Antibody substitutions against the RWD domain of GCN2

The target is the RWD domain of the eIF-2-alpha kinase GCN2 from Arabidopsis thaliana.

Target sequence: EEITALSAIFQEDCKVVSDSRSPPQIAIKLRPYSKDMGYEDTDISAMLIVRCLPGYPYKCPKLQITPEQGLTTADAEKLLSLLEDQANSNAREGRVMIFNLVEAAQEFLSEI

Starting antibody Fv, with heavy and light chains each numbered sequentially: VH: QVQLVQSGAEVKKPGASVKVSCKASGYDFTNSFINWVRQAPRQGLEWMGMINLIFRSIRYAQKFKDRVTMTRDTSTSTVYMELSSLRSEDTAVYYCARQVITDSAYLVIDYWGQGTLVTVSS VL: DIVMTQTPLSLSVTPGQPASISCRSSESLLSSDGYNLLYWYLHKPGQPPQLLIYLASNRFSGVPDRFSGSGSGTDFTLKISRVEAEDVGVYYCMQDSQYPYTFGGGTKVEIK

Predicted complex (target, then binder):
């Protein structure tokens, strides 16, 4: 149900990338809020990979950031750390979290 | 069976351009990346860049950024690498290689094309 | 750029005997969640490179169990427990922890 909502919201920017594992694996294209910046001067993007493990949402999903354009490995590591902290917080309360993780990532990318 | 089939060998003059094709079959082309790697005679392997076919984005190695262009044609499951302003040191075998997401959410380059020899000579 | 150093540059091995190839990276390849972003390839004469080991220690599908990978951080080893004639070629390690992806200089394995 969460995956269906994410696909409706993000459309081409959300894709299920694993077909044979019990927990699904999804890829989401991350980019800064271009309208929030008012003026786009960089091509910043990354790919977020989310694998929901058994026990989700009470257990953190496995997260990975693949930097694409305009993003250093160091910034990707900072972003991943931020998202892991937020995933832990949501998991303590048993909340589905992927939309919130994407929003936090987009805000991070807007500020660098 | 996963296959990557590359275009044939080319001979070029310095200053020219070359465009190498890589046709993929046997898997979901749009759920992967394609990397380009070259090997000059008696040299090691050198990564040139990658194209993300999931989200249609590209990363070039800084060394080649001003001279390389990578494109795709989804309808034919083909990627292209074009290298311009060729020099003699660009003589090499050029490989395309598929990269996919593993169960651990990390990437792996698993299958390579047969290679395309590009010779640059005056 | 992460420098990948392989030793030895070449090996001449009697059939049926073991072989060991070392790869050292200039920076740690260990991710925050405990994976080593290190890969082993074999480039046989007249063939494209082929994947042997991914994430330092996982054998790729179809790779004989005489091949094993080990190591962590900056020091990695590929072992061939009993070298066969079909194992001749140049072995490369590779990292994808940072862009650009970089390869070791190669280790040529020959049969005595």
């Amino acid at each position: 149900e969460e995956i269906t909502a994410l696909s409706a919201i993000f459309q081409e920017d959300c894709k299920v990338v694993s077909d044979s594992r019990s927990p699904p694996q999804i890829a989401i294209k991350l980019r800064p809020y271009s309208k929030d910046m008012g003026y786009e001067d960089t091509d910043i993007s990354a790919m977020l990979i989310v694998r929901c493990l058994p026990g989700y949402p009470y257990k953190c999903p496995k997260l990975q950031i693949t930097p694409e354009q305009g993003l250093t490995t160091a910034d990707a590591e900072k972003l991943l750390s931020l998202l892991e902290d937020q995933a832990n917080s949501n998991a303590r309360e048993g909340r589905v979290m992927i939309f919130n993780l994407v929003e936090a990532a987009q805000e991070f990318l807007s500020e660098i | 069976q996963v296959q990557l089939v590359q275009s044939g060998a080319e001979v070029k003059k310095p200053g020219a351009s070359v465009k190498v094709s890589c046709k993929a079959s046997g898997y979901d082309f749009t759920n992967s990346f394609i990397n380009w790697v070259r090997q000059a005679p008696r040299q090691g392997l050198e990564w040139m860049g990658m194209i993300n076919l999931i989200f249609r984005s590209i990363r070039y190695a800084q060394k080649f950024k001003d001279r390389v262009t990578m494109t795709r044609d989804t309808s034919t499951s083909t990627v292209y690498m074009e290298l311009s302003s060729l020099r003699s040191e660009d003589t090499a075998v050029y490989y395309c290689a598929r990269q996919v997401i593993t169960d651990s959410a990390y990437l792996v380059i698993d299958y390579w094309g047969q290679g395309t020899l590009v010779t640059v000579s005056s | 750029d992460i420098v990948m150093t392989q030793t030895p540059l070449s090996l001449s091995v009697t059939p049926g005997q073991p072989a060991s190839i070392s790869c050292r990276s200039s920076e740690s390849l260990l991710s925050s969640d405990g994976y080593n972003l290190l890969y082993w390839y074999l480039h046989k004469p007249g063939q494209p490179p082929q994947l042997l080991i991914y994430l330092a220690s996982n054998r790729f599908s179809g790779v004989p169990d005489r091949f094993s990978g080990s190591g962590s951080g900056t020091d990695f080893t590929l072992k061939i427990s009993r070298v066969e004639a079909e194992d001749v070629g140049v072995y490369y390690c590779m990292q994808d922890s940072q862009y650009p992806y970089t390869f070791g200089g190669g280790t040529k394995v020959e049969i005595k």

Every structure and binding outcome here is a computed prediction, not a measurement.

Q: Heavy F33, in CDR-H1, rests against target M47. How does heavy F33->H compare with the starting baseline?

A: It scores below it. Histidine still meets M47, while nearby contacts shift and heavy N31 leaves target V17. A smaller, more polar ring is probably a poorer partner for methionine.

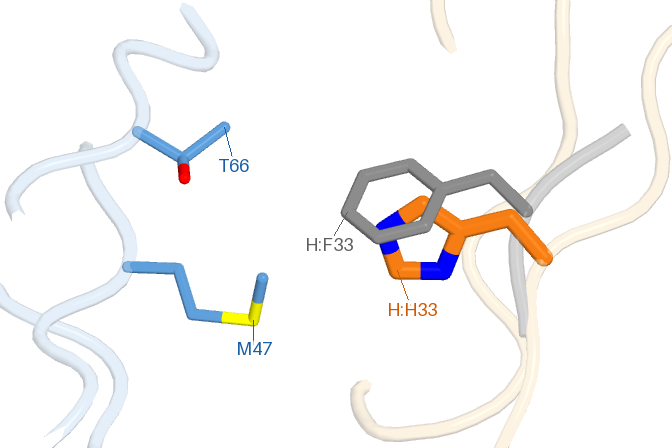
Heavy F33->H near target M47 and T66, with the old side chain gray, the new one orange and target residues blue. The close-ups each come from a single predicted structure, whose polar contacts are dashed; the discussion ignores those that don't recur across predictions.

Q: Heavy F55, in CDR-H2, lies against target D13, A27, I28, K29 and M47. What follows from heavy F55->D?

A: The candidate scores far below the baseline and cannot be placed reliably on the target. Aspartate likely fails to replace the ring's broad nonpolar surface, and its charge may repel D13.

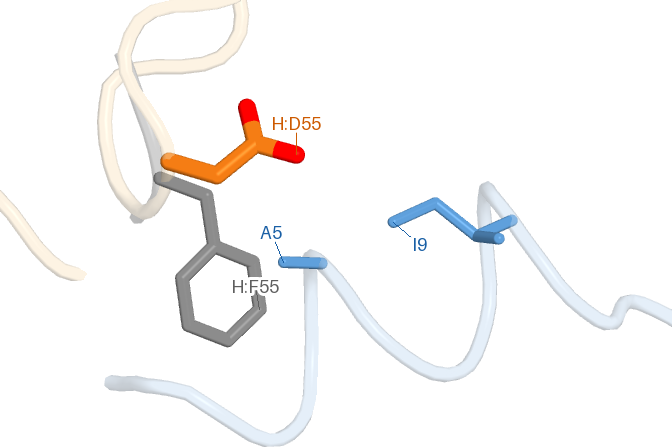
Heavy F55->D with target A5 and I9, the old binder laid onto the new pose.

Q: Heavy A105, in CDR-H3, touches target I49, and light S32, in CDR-L1, grazes target L80. How do heavy A105->L and light S32->R fare?

A: Together they score above the baseline and are carried forward. Leucine keeps I49 and reaches target R51, K62, L63 and Q64. Light R32 leans on target E77 and hydrogen-bonds to it through its own backbone. The added coverage plausibly outweighs losses such as the salt bridge from light D33 to target K62, though neither substitution can be credited alone.

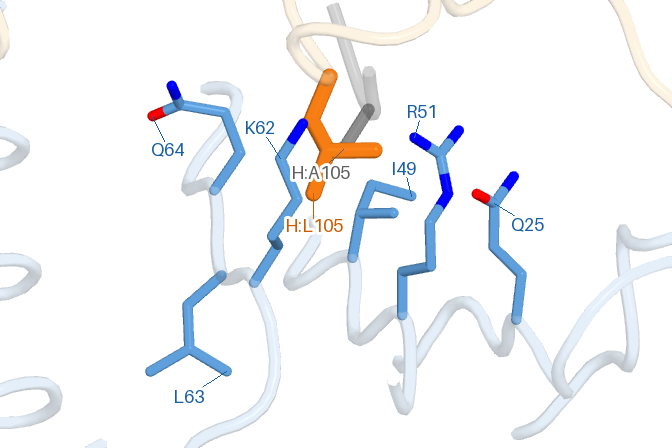
Heavy A105->L among target Q25, I49, R51, K62, L63 and Q64.

Q: The backbone of heavy D103, in CDR-H3, hydrogen-bonds to target R51 and K62, while light S31, in CDR-L1, skims target E77. What happens with heavy D103->W and light S31->Y?

A: This pair scores below the baseline. Tryptophan lies against target R21 and R51, keeping only the R51 backbone bond. Light Y31 touches E77 and bonds to target Q64, which heavy Y106 loses. The two tyrosines may be competing for one partner.

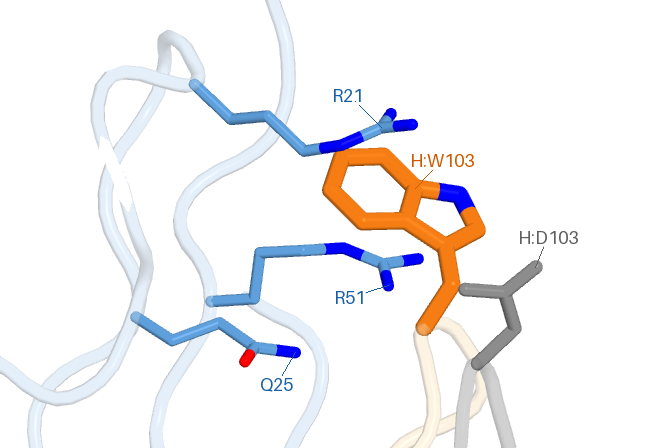
Heavy D103->W beside target R21, Q25 and R51.

Q: Heavy L105 covers target I49, R51 and K62 through Q64, and the backbone of light S97, in CDR-L3, bonds to target T73. Where do heavy L105->F and light S97->N land?

A: They score far below the baseline. Phenylalanine retains leucine's partners and adds target Q25, and the T73 bond survives. However, heavy D103 loses its backbone bond to R51, and heavy Y106 parts from Q64. The larger ring may push its neighbours out of place, although the asparagine could share responsibility.

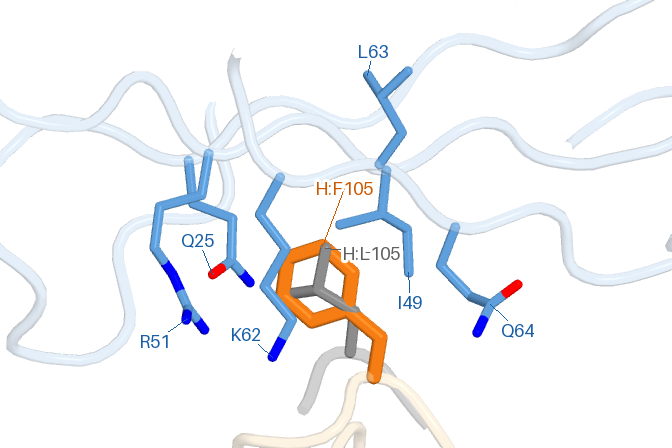
Heavy L105->F among target Q25, I49, R51, K62, L63 and Q64.

Q: Heavy S57, in CDR-H2, hydrogen-bonds to target E68, and heavy L105 sits on the strands around target I49 and L63. What do heavy S57->R and heavy L105->Y do?

A: The result scores far below the baseline, with no dependable model of the complex. Crowding is a possible cause, since both side chains grow at positions already touching the target.

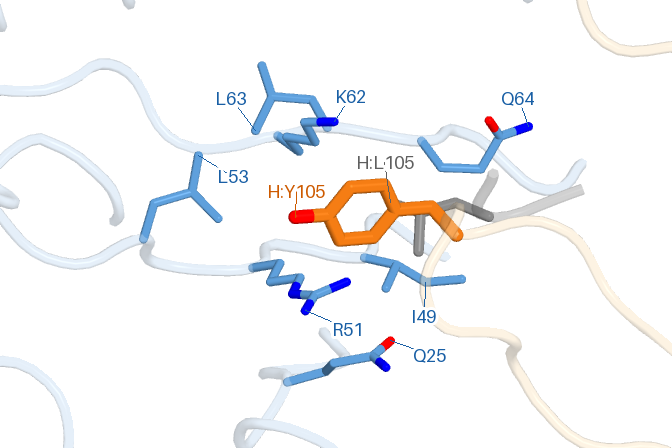
Heavy L105->Y with target Q25, I49, R51, L53 and K62 through Q64.

Q: Heavy N31, in CDR-H1, touches target V17 and bonds to its backbone. Heavy D103 makes backbone bonds to target R51 and K62, as light S97 does to target T73. How do heavy N31->R, heavy D103->E and light S97->Y perform?

A: This candidate scores above the baseline and replaces it. Arginine stays against V17 and now bonds to the backbone of target S18. The other two positions preserve their backbone bonds, and tyrosine adds contact with T73. Longer side chains may improve the fit, but their contributions are not separated.

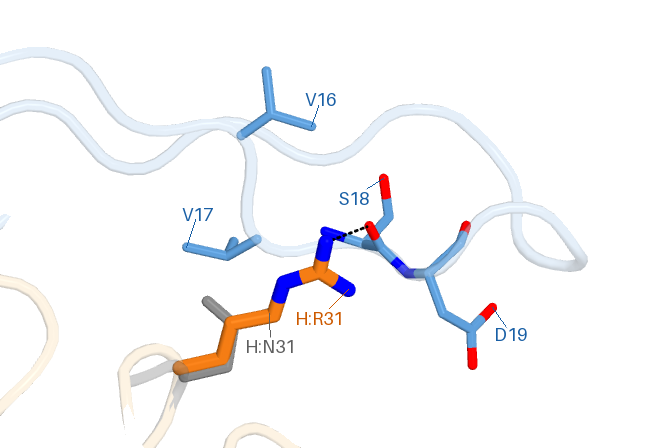
Heavy N31->R alongside target V16, V17, S18 and D19.

Q: Heavy R31 meets target V17 and S18, and the backbone of heavy E103 holds target R51 and K62. What is the effect of heavy R31->D with heavy E103->D?

A: The candidate scores about level with the baseline, which stays. Heavy D31 reproduces arginine's contacts, suggesting that they need no positive charge. Heavy D103 keeps the backbone bonds and forms a salt bridge with target R21, but it also approaches the like-charged target D19, so attraction and repulsion may cancel.

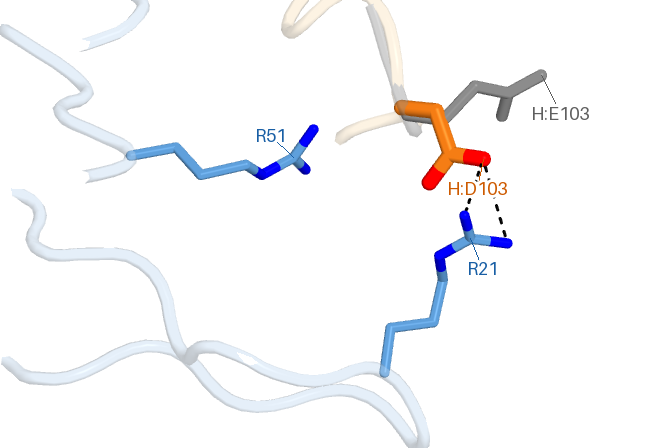
Heavy E103->D near target R21 and R51.

Q: Heavy S104, in CDR-H3, only brushes target K62, as light D33, in CDR-L1, does target Q64. Light Y99, in CDR-L3, rests on target P67 and bonds to its backbone. How do heavy S104->E, light D33->Y and light Y99->L fare?

A: The trio scores below the baseline. Light Y33 touches target L80 and E84 and bonds to E84 and the target L63 backbone, but neither heavy E104 nor light L99 finds a lasting partner. Losing P67, along with CDR-H3 backbone bonds to target R51 and K62, probably outweighs the gain.

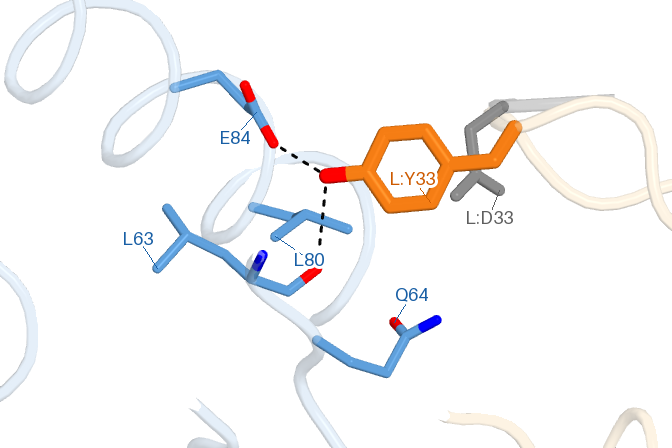
Light D33->Y with target L63, Q64, L80 and E84.

Q: Light Y97 lies against target T73 and makes a backbone bond to it. What does light Y97->Q change?

A: It scores roughly even, so tyrosine stays. The backbone bond persists without the packing, which suggests that the ring matters little, though new salt bridges from heavy R31 to target D19 and heavy E103 to target R51 could compensate.

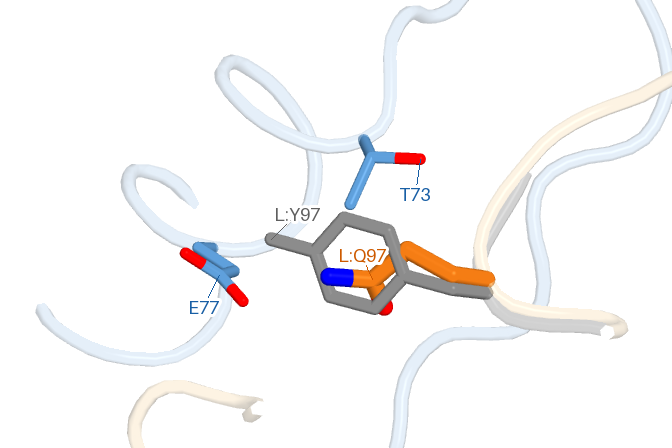
Light Y97->Q beside target T73 and E77.

Q: Heavy R56, in CDR-H2, has no consistent partner on the target. How does heavy R56->D compare?

A: It scores slightly above the baseline and is kept. Aspartate has no consistent partner either, so the contacts do not explain this small gain.

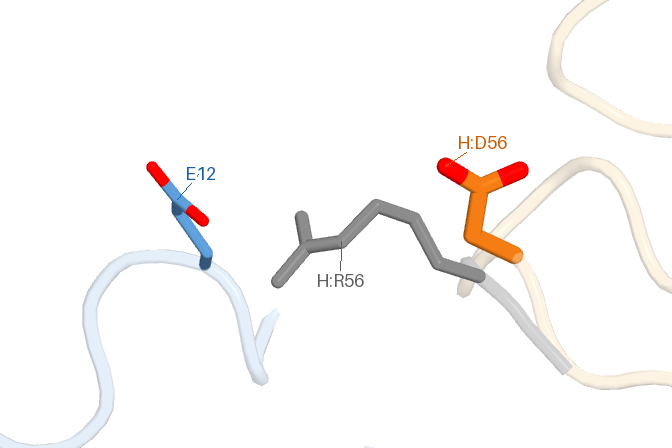
Heavy R56->D with target E12.

Q: Heavy R31 contacts target V17 and S18, heavy N52 in CDR-H2 bonds to target E68, and heavy Y106 in CDR-H3 touches and bonds to target Q64. What comes of heavy R31->V, heavy N52->Y and heavy Y106->Q?

A: The combination scores far below the baseline, and its placement is uncertain. Changing a hydrogen-bonding side chain in every heavy-chain CDR may remove too much support, but no single cause can be picked out.

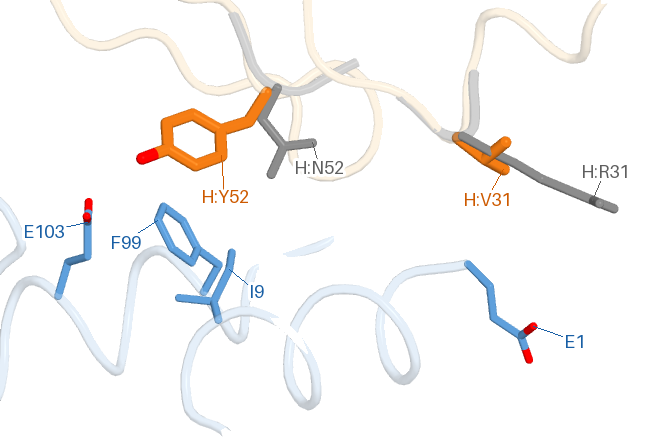
Heavy N52->Y and R31->V with target E1, I9, F99 and E103, the old binder laid onto the new pose.

Q: Heavy F33 meets target M47, heavy S57 bonds to target E68, and light Y97 engages target T73. Where do heavy F33->V, heavy S57->R and light Y97->V leave the design?

A: It scores far below the baseline. Heavy V33 loses M47, and light V97 keeps only the backbone bond. Heavy R57 gains a salt bridge with E68 and bonds to the backbones of target L30 and A46, but sits close to the positive target residues K29 and R31. Repulsion and lost packing may both contribute.

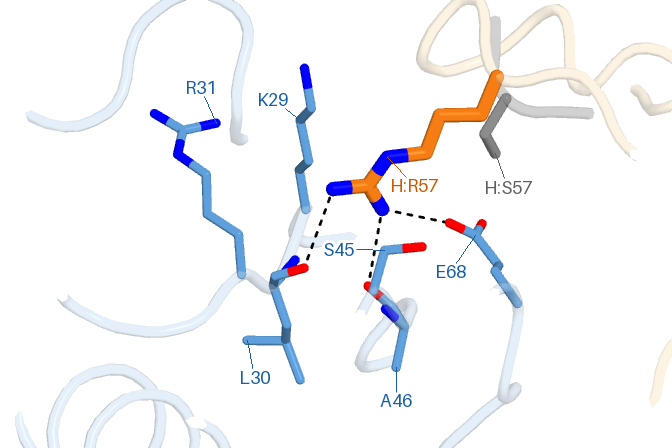
Heavy S57->R among target K29, L30, R31, S45, A46 and E68.

Q: Heavy S57 bonds to target E68, and the backbone of heavy T102, in CDR-H3, bonds to target R51. What about heavy S57->T with heavy T102->D?

A: The pair scores on a par with the baseline and is not adopted. Threonine preserves the E68 bond and touches target K29, whereas heavy D102 scarcely reaches R51 despite their opposite charges. A small gain may offset a small loss.

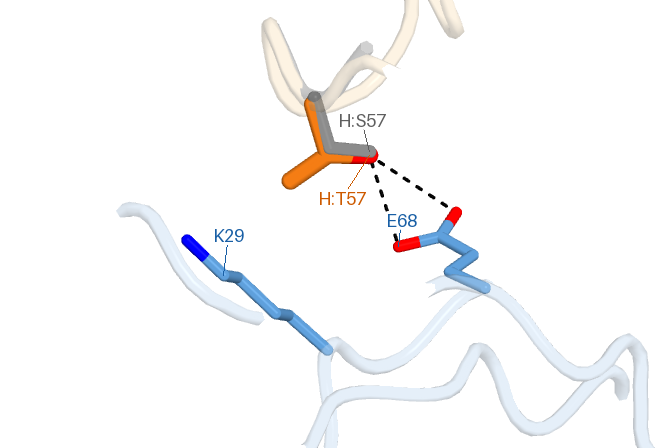
Heavy S57->T near target K29 and E68.

Q: Light Y97 still rests on target T73 and bonds to it through its backbone. How does light Y97->R fare?

A: It scores about the same, leaving the baseline unchanged. Arginine keeps both interactions and adds a salt bridge with target E77, perhaps worth little because water competes for the charges.

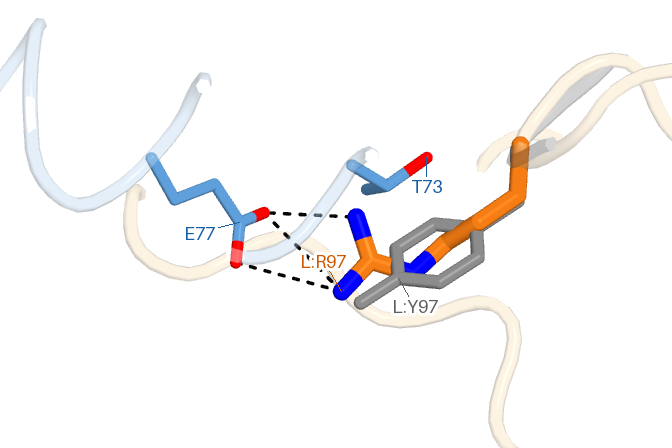
Light Y97->R beside target T73 and E77.

The best design carries heavy N31->R, R56->D, D103->E and A105->L, with light S32->R and S97->Y. It scores far above the start, and its interface is predicted with confidence.

Final sequence: VH: QVQLVQSGAEVKKPGASVKVSCKASGYDFTRSFINWVRQAPRQGLEWMGMINLIFDSIRYAQKFKDRVTMTRDTSTSTVYMELSSLRSEDTAVYYCARQVITESLYLVIDYWGQGTLVTVSS VL: DIVMTQTPLSLSVTPGQPASISCRSSESLLSRDGYNLLYWYLHKPGQPPQLLIYLASNRFSGVPDRFSGSGSGTDFTLKISRVEAEDVGVYYCMQDYQYPYTFGGGTKVEIK

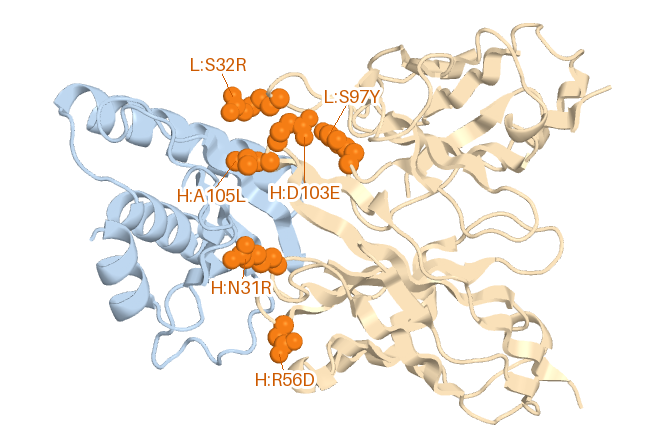
The final complex, with the target pale blue, the binder pale orange and side chains that differ from the start as orange spheres.

The predictions favor nonpolar cover for the target's strands: phenylalanines at heavy 33 and 55, together with heavy I54, around target M47, and heavy I101 and L105 over target I49. Leucine appears to be the preferred size at heavy 105, although that position never changes alone.

Around this core, they favor hydrogen bonds from heavy N52 and a small hydroxyl side chain at heavy 57 to target E68, from the CDR-H3 backbone to target R51 and K62, from heavy Y106 to target Q64, and from light Y99 to target P67. In the final model, light R32 lies along a target helix, touching E77 and S81 and pairing with E84. There is more freedom at heavy 31 (arginine or aspartate), heavy 103 (either acid) and light 97 (tyrosine, glutamine or arginine).

The predictions disfavor histidine at heavy 33 and especially aspartate at heavy 55. Combined substitutions also argue against aromatics at heavy 105, arginine at heavy 57, and new contacts gained at the expense of the established hydrogen bonds.